Mutating a nanobody against a DUF1830 protein

The target was a DUF1830 domain-containing protein from Hyellaceae: MSAAPPIPQATSAILCHYDNSTPTKQLVRLVNSDRSSWEKTLFPEQKISFPEIPEGRLEIYLERKGKRVLEKVVYCYALKASN

The starting nanobody, numbered sequentially rather than by an antibody scheme, was: QVQLQESGGGLVQAGGSLRLSCAASGGFFSIFGMAWFRQAPGKAREFAAGINRDGSNTDYEDSVKGRFTISRDNAKNTMYLQMNSLKPEDTAVYYCAADVTIDNDIGTRPEDYPYWGKGTQVTVSS

Co-folded model of the target and the binder:
Amino acid sequence: MSAAPPIPQATSAILCHYDNSTPTKQLVRLVNSDRSSWEKTLFPEQKISFPEIPEGRLEIYLERKGKRVLEKVVYCYALKASN
Amino acid sequence: QVQLQESGGGLVQAGGSLRLSCAASGGFFSIFGMAWFRQAPGKAREFAAGINRDGSNTDYEDSVKGRFTISRDNAKNTMYLQMNSLKPEDTAVYYCAADVTIDNDIGTRPEDYPYWGKGTQVTVSS
Repeated sequence: MSAAPPIPQATSAILCHYDNSTPTKQLVRLVNSDRSSWEKTLFPEQKISFPEIPEGRLEIYLERKGKRVLEKVVYCYALKASN
Repeated sequence: QVQLQESGGGLVQAGGSLRLSCAASGGFFSIFGMAWFRQAPGKAREFAAGINRDGSNTDYEDSVKGRFTISRDNAKNTMYLQMNSLKPEDTAVYYCAADVTIDNDIGTRPEDYPYWGKGTQVTVSS
């Protein structure tokens, strides 16, 4: 049995920061509760800052032969900007 | 969640001035690029003015350049549009829009902006 998250606390958005540190373009999609807030294309070295609850996530896609392919998921609590 | 509320619209005679405000709630105003769009009756919603996050860069549609000034006060979570020398063709619903920007570019298309206010009517009589 996986660990369940704690009971819901008052969720407030945090300031998130993500940069595309790879040599390839990425399609980045912000998702919360299976709803997408936005999608952005990040070229290499581009950065984005955005508000989201810690349980939100970025989905990182690469384009392969005209199709987007999900490469990884990063949870927003891991993207919290330092003070 | 971002909520935007426009104010300051109304009826004004040609040659007059109005100042629109867009108040943001929900926090994080300072990380958004912001813009004003306008929609005249029977026309598409069109870019009027945009401003990047810290206000260091602005852009204007050609027909308003020199007459409109976009600005922001991040301490007050508010963006402004000072509209001078108003013309009847400026009559439209004016919309505040916000985006999470990747860099200092200012988007000029409605699809560049995921967050929108409800609009405020500006009517310029001759």

Every structure and binding outcome here is a prediction from a computed model, not a measurement.

Mutant 1. Following Val100 to Gly and Tyr115 to Gly, the nanobody was predicted to bind far more weakly. Both CDR3 residues had rested against the target's Trp38, and Val100 also met its Phe50. Glycine has no side chain to cover those rings and makes a loop more flexible, which may be why no reliable bound pose emerged.

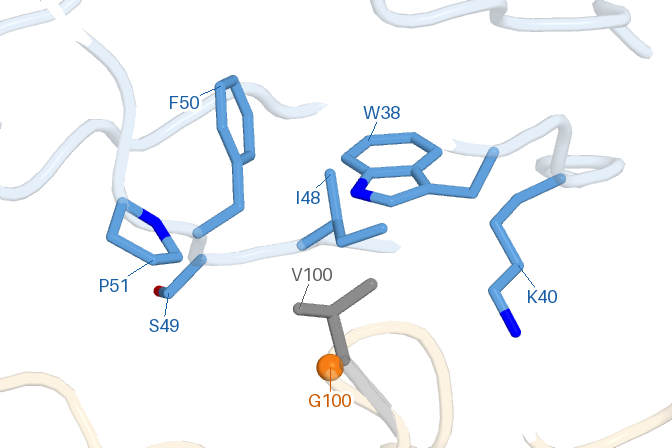
Val100 to Gly, overlaid on the earlier pose near target Trp38 and Phe50, with the old side chain gray, the new one orange and target residues blue. The close-ups each come from a single predicted structure, whose polar contacts are dashed; the description keeps to bonds found in a majority of the models.

Mutant 2. The binder was altered by Phe28 to Arg and Asp103 to Glu, and its predicted grip loosened greatly. Phe28, in CDR1, had covered a nonpolar target patch of Ala13, Ile14, Leu15 and Pro51, while Asp103, in CDR3, had no stable partner. A charge probably suited that patch poorly, though the mutant's placement was too uncertain to tell.

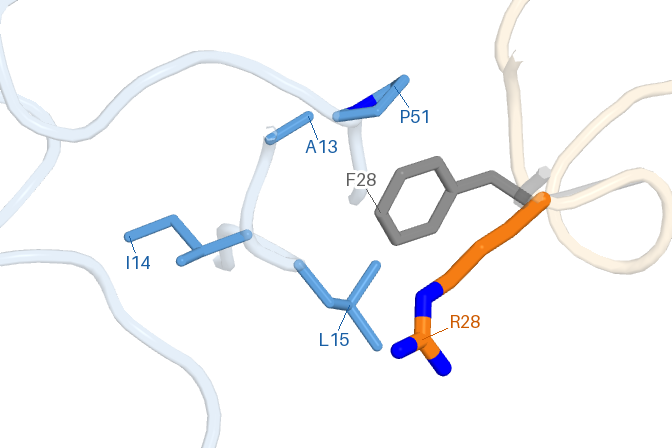
Phe28 to Arg, overlaid on the earlier pose beside target Ala13, Ile14, Leu15 and Pro51.

Mutant 3. When the binder took on Phe28 to Ile and Ile31 to Val, its modelled engagement was impaired. Both CDR1 mutations kept hydrophobic character but removed bulk, one at the nonpolar patch and one against target Phe50. The new contacts could not be trusted, but greasiness alone was apparently not enough.

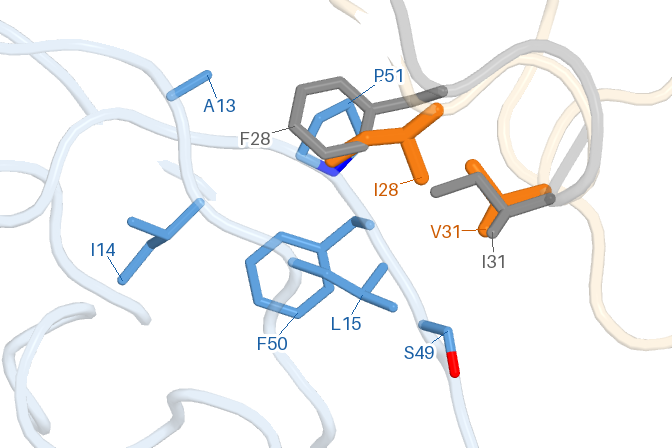
Phe28 to Ile and Ile31 to Val, with target Leu15, Phe50 and Pro51.

Mutant 4. For this binder, Phe28 to Trp with Asp99 to Tyr hindered predicted binding. Asp99, in CDR3, had formed a salt bridge with target Lys40, which neutral tyrosine cannot do, and tryptophan brought a larger ring to the nonpolar patch. Either could have been responsible, and the pose was left unresolved.

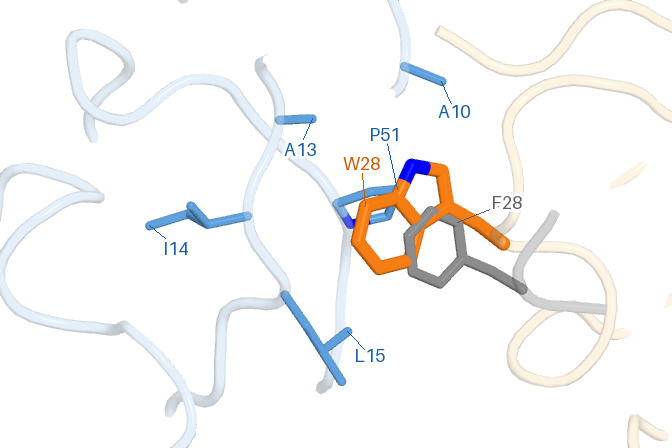
Phe28 to Trp, with target Ala13, Ile14, Leu15 and Pro51.

Mutant 5. Next came Ile31 to His and Tyr115 to Arg, which hurt modelled binding. The original side chains had leaned on target Phe50 and Trp38, respectively. A polar ring and a positive charge may have fitted those aromatic neighbours less well, but there was no dependable pose to show it.

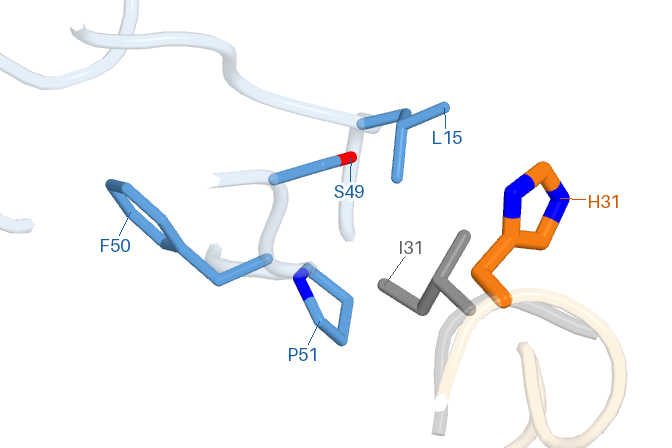
Ile31 to His, near target Leu15, Ser49, Phe50 and Pro51.

Mutant 6. Following Thr101 to Ser and Asp103 to His, the nanobody was predicted to bind about as strongly as before. Neither CDR3 position had made a lasting contact. Ser101 still made none, while His103 hydrogen-bonded to target Gln46 and the binder's Ile102 picked up target Ile48. The extra contacts brought no clear benefit, so the starting sequence remained the working design.

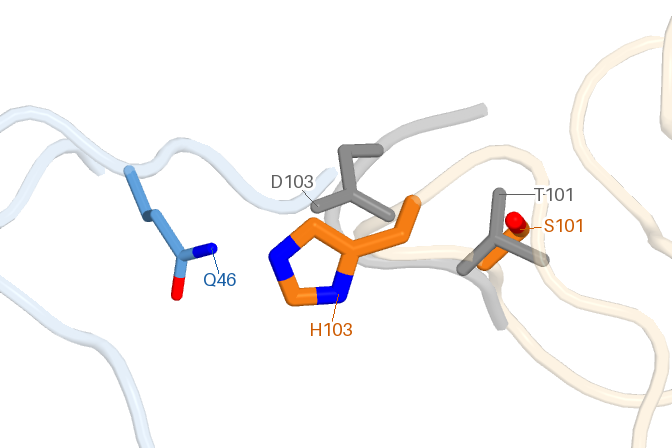
Thr101 to Ser and Asp103 to His, with target Gln46.

Mutant 7. The binder was altered by Phe28 to Leu and Phe32 to Tyr, and its computed grip became much looser. The two CDR1 rings had shared target Pro51. Leucine gave up a flat aromatic face and tyrosine added a hydroxyl, so the fit around that proline may have been exacting. No convincing bound arrangement was found.

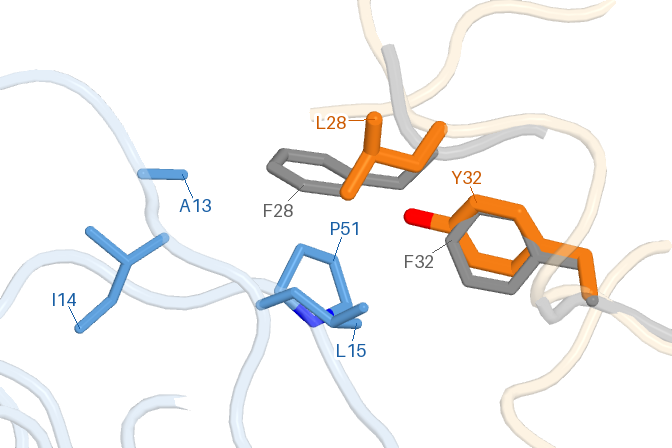
Phe28 to Leu and Phe32 to Tyr, with target Ala13, Ile14, Leu15 and Pro51.

Mutant 8. With Phe28 to Trp and Phe32 to Asn, the binder's expected engagement was severely impaired. Of the two rings that had met target Pro51, one grew and the other gave way to a small polar amide. That plausibly spoiled the packing, although the mutant could not be placed with confidence.

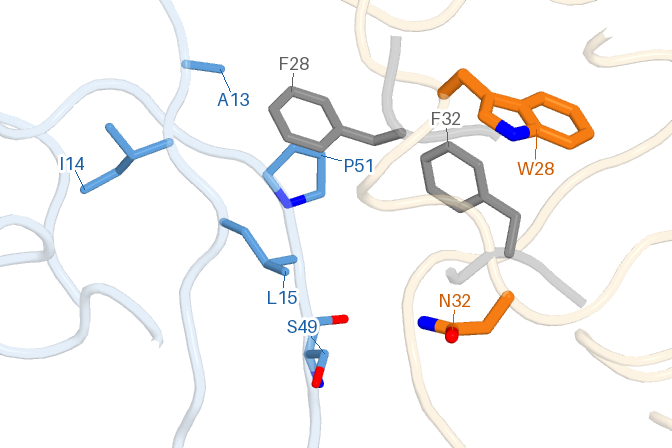
Phe28 to Trp and Phe32 to Asn, overlaid on the earlier pose near target Leu15, Ser49 and Pro51.

Mutant 9. For this binder, Phe32 to Asn with Asp112 to Asn greatly hindered predicted binding. Phe32 had lain against target Pro51, whereas Asp112, in CDR3, only grazed target Lys40. Losing the ring seemed the likelier cause, but with no settled pose, losing a negative charge near the lysine could not be ruled out.

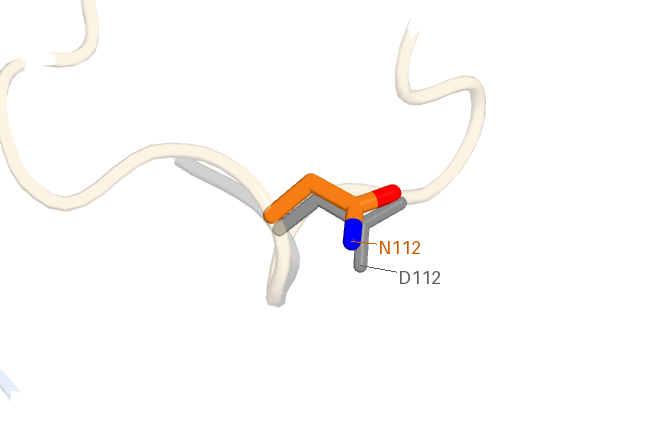
Asp112 to Asn, overlaid on the earlier pose, with no target residue close enough to draw.

Mutant 10. Consider Phe28 to Gln on its own: it hurt predicted binding and left the pose uncertain. This time the loss belonged to position 28 alone. Glutamine's flexible, polar side chain was presumably a poor substitute for a ring spanning target Ala13, Ile14, Leu15 and Pro51.

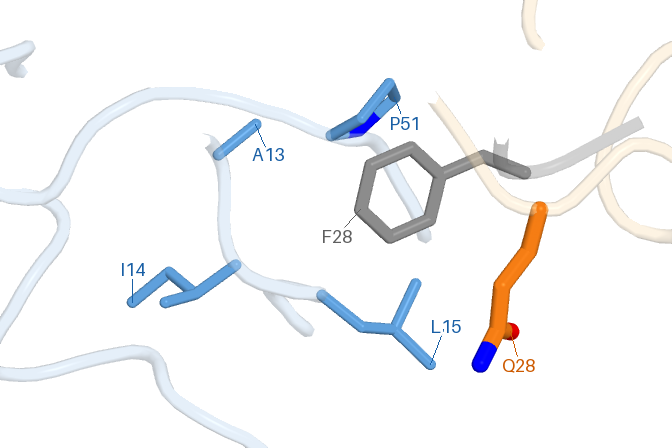
Phe28 to Gln, beside target Ala13, Ile14, Leu15 and Pro51.

Mutant 11. Following Gly26 to Asn and Ile31 to Thr, both in CDR1, the nanobody was predicted to bind more strongly. Position 26 had no regular contact before or after, while position 31 traded target Phe50 for Leu15. In CDR3, Asp103 now met target Gln46 and hydrogen-bonded to the backbone of target Lys47, suggesting that the binder had settled differently. Neither mutation could take sole credit, and both entered the working design.

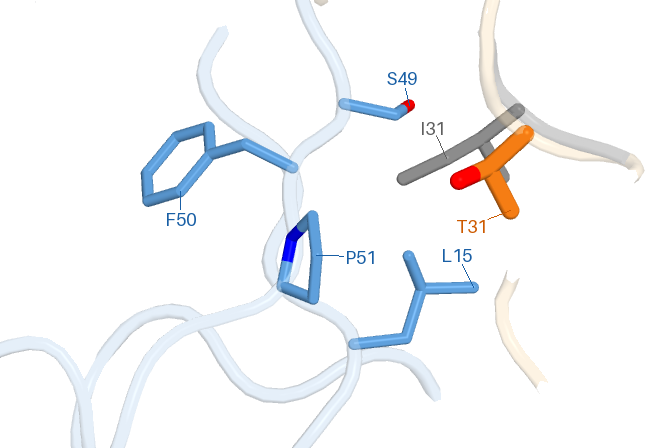
Ile31 to Thr, with target Leu15, Ser49, Phe50 and Pro51.

Mutant 12. The binder was altered by Tyr115 to Asp, and its modelled grip loosened sharply, leaving no trustworthy pose. In the working design, Tyr115 only brushed target Ser37 and Trp38, so its contacts did not explain so large a loss. The ring may have supported the shape of CDR3, or a charge may have been unwelcome there.

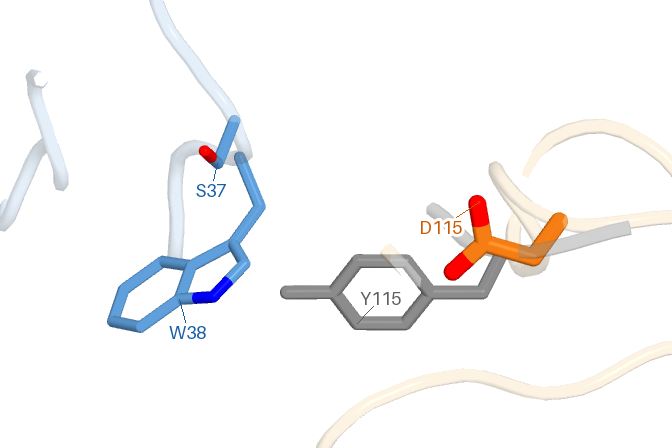
Tyr115 to Asp, beside target Ser37 and Trp38.

Mutant 13. When the binder took on Phe28 to Trp and Val100 to Leu, its predicted engagement was badly impaired. Phe28 had still covered its nonpolar patch, and Val100 had nestled among target Trp38, Ile48 and Phe50. Both replacements were hydrophobic but bigger, so crowding was a reasonable guess, though their contacts remained undetermined.

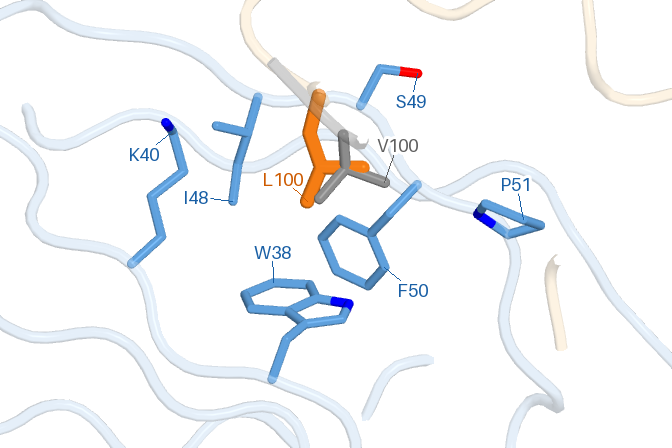
Val100 to Leu, among target Trp38, Lys40, Ile48 and Phe50.

Mutant 14. For this binder, Thr31 to Asn helped predicted binding, and it joined the working design. Asparagine touched target Leu15 as threonine had, and the differences appeared in CDR3. Val100 gained a backbone-to-backbone hydrogen bond with target Ser49 and a contact with target Lys40, while Thr101 hydrogen-bonded to that lysine. Ile102 left target Lys40, Leu42 and Gln46. The benefit therefore seemed indirect, perhaps from a better alignment of CDR3 along the target's strand.

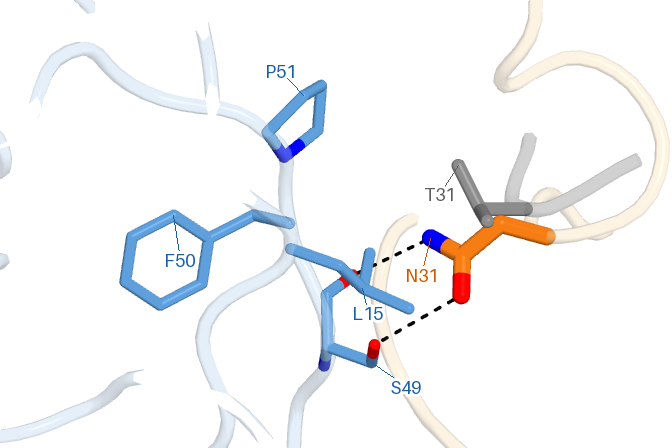
Thr31 to Asn, with target Leu15, Ser49, Phe50 and Pro51.

Mutant 15. Then came Thr101 to Ala and Thr108 to His, both in CDR3, which hurt computed binding badly. Alanine lacked the hydroxyl that had bonded to target Lys40, and position 108 had no consistent partner in either form. The backbone bonds from Val100 to target Ser49 and from Ile102 to target Lys47 vanished, and Ile102 returned to target Lys40, Leu42 and Gln46. Thr101 may have held the loop in place, though His108 could also have disturbed it.

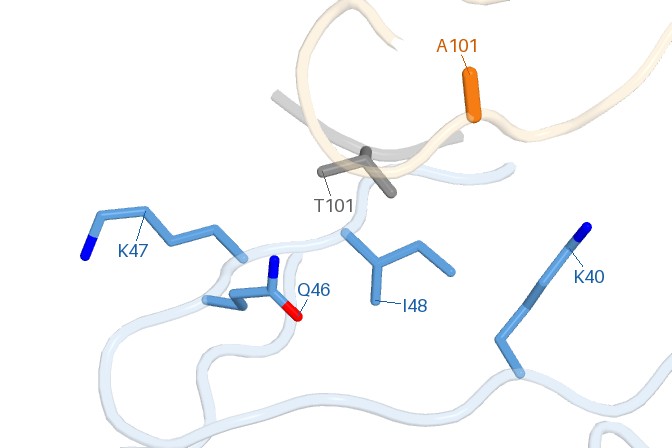
Thr101 to Ala, near target Lys40, Gln46, Lys47 and Ile48.

Mutant 16. Following Ile102 to Leu, the nanobody was expected to bind about as well as before. Leucine kept the backbone bond to target Lys47 and the packing against target Lys47, Ile48 and Ser49, while the binder's Asp103 added a hydrogen bond to target Gln46. Moving the side chain's branch point apparently mattered little, and the working design kept isoleucine.

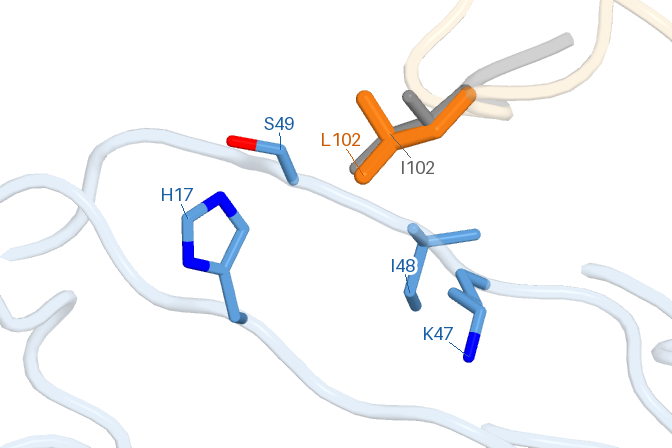
Ile102 to Leu, with target His17, Lys47, Ile48 and Ser49.

Mutant 17. The binder was altered by Ile102 to Val and Pro114 to Val, and its predicted grip tightened. Val102 preserved isoleucine's contacts along the target strand. Later in CDR3, Pro114 had touched target Trp38, and Val114 reached both Trp38 and Lys40, while Val100 let go of that lysine. The added reach or a freer backbone at 114 may have helped, but the mutations were not tested separately. Both were carried forward.

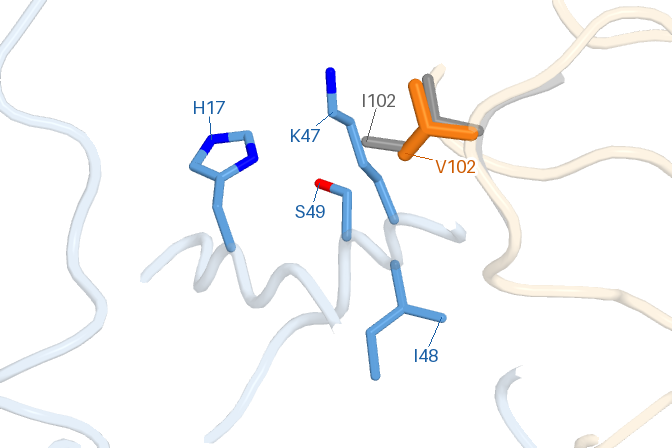
Ile102 to Val, with target His17, Lys47, Ile48 and Ser49.

Mutant 18. With Val100 to Tyr and Asp103 to Tyr, the binder's modelled engagement was heavily impaired. Val100 had fitted against target Trp38, Ile48 and Phe50 while bonding to the backbone of Ser49, and Asp103 by now only skimmed target Gln46. A bulky ring at 100 probably could not fit, though no credible pose was available to confirm this.

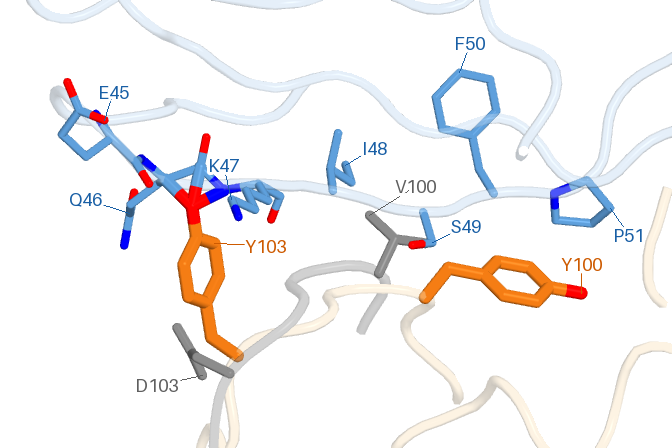
Val100 to Tyr and Asp103 to Tyr, along target Glu45 through Pro51.

The best design was mutant 17, which was predicted to bind far better than the start and had a confidently modelled interface. It carried Gly26 to Asn, Ile31 to Asn (by way of threonine), Ile102 to Val and Pro114 to Val.

Its sequence was: QVQLQESGGGLVQAGGSLRLSCAASNGFFSNFGMAWFRQAPGKAREFAAGINRDGSNTDYEDSVKGRFTISRDNAKNTMYLQMNSLKPEDTAVYYCAADVTVDNDIGTRPEDYVYWGKGTQVTVSS

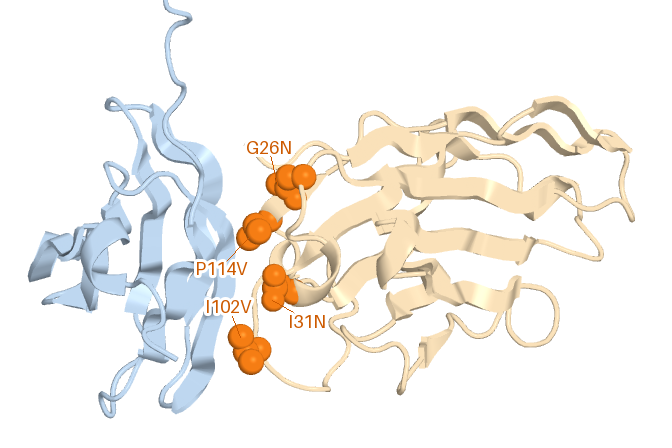
The final complex, with the target pale blue, the binder pale orange and side chains that differ from the start as orange spheres.

In CDR1, the predictions favored phenylalanine at 28, over target Ala13, Ile14, Leu15 and Pro51, and at 32, against the same proline. Every mutant that replaced either ring lost ground, although only Phe28 was changed alone. At 31, beside target Leu15, they preferred asparagine to threonine.

In CDR3, they favored a loop that paired its backbone with target Lys47 and Ser49. That arrangement put a compact valine at 100 among target Trp38, Ile48 and Phe50, and accepted valine, isoleucine or leucine at 102. Target Lys40 was held by the charge of Asp99, a hydrogen bond from Thr101 and the backbone of Asp112, while Val114 and Tyr115 covered target Trp38.

The predictions argued most directly against glutamine at 28 and aspartate at 115. Paired mutations also cautioned against shrinking or enlarging Val100 and against removing the side chains that bonded to target Lys40. Extra hydrogen bonds from position 103 to target Gln46 came with no clear predicted gain.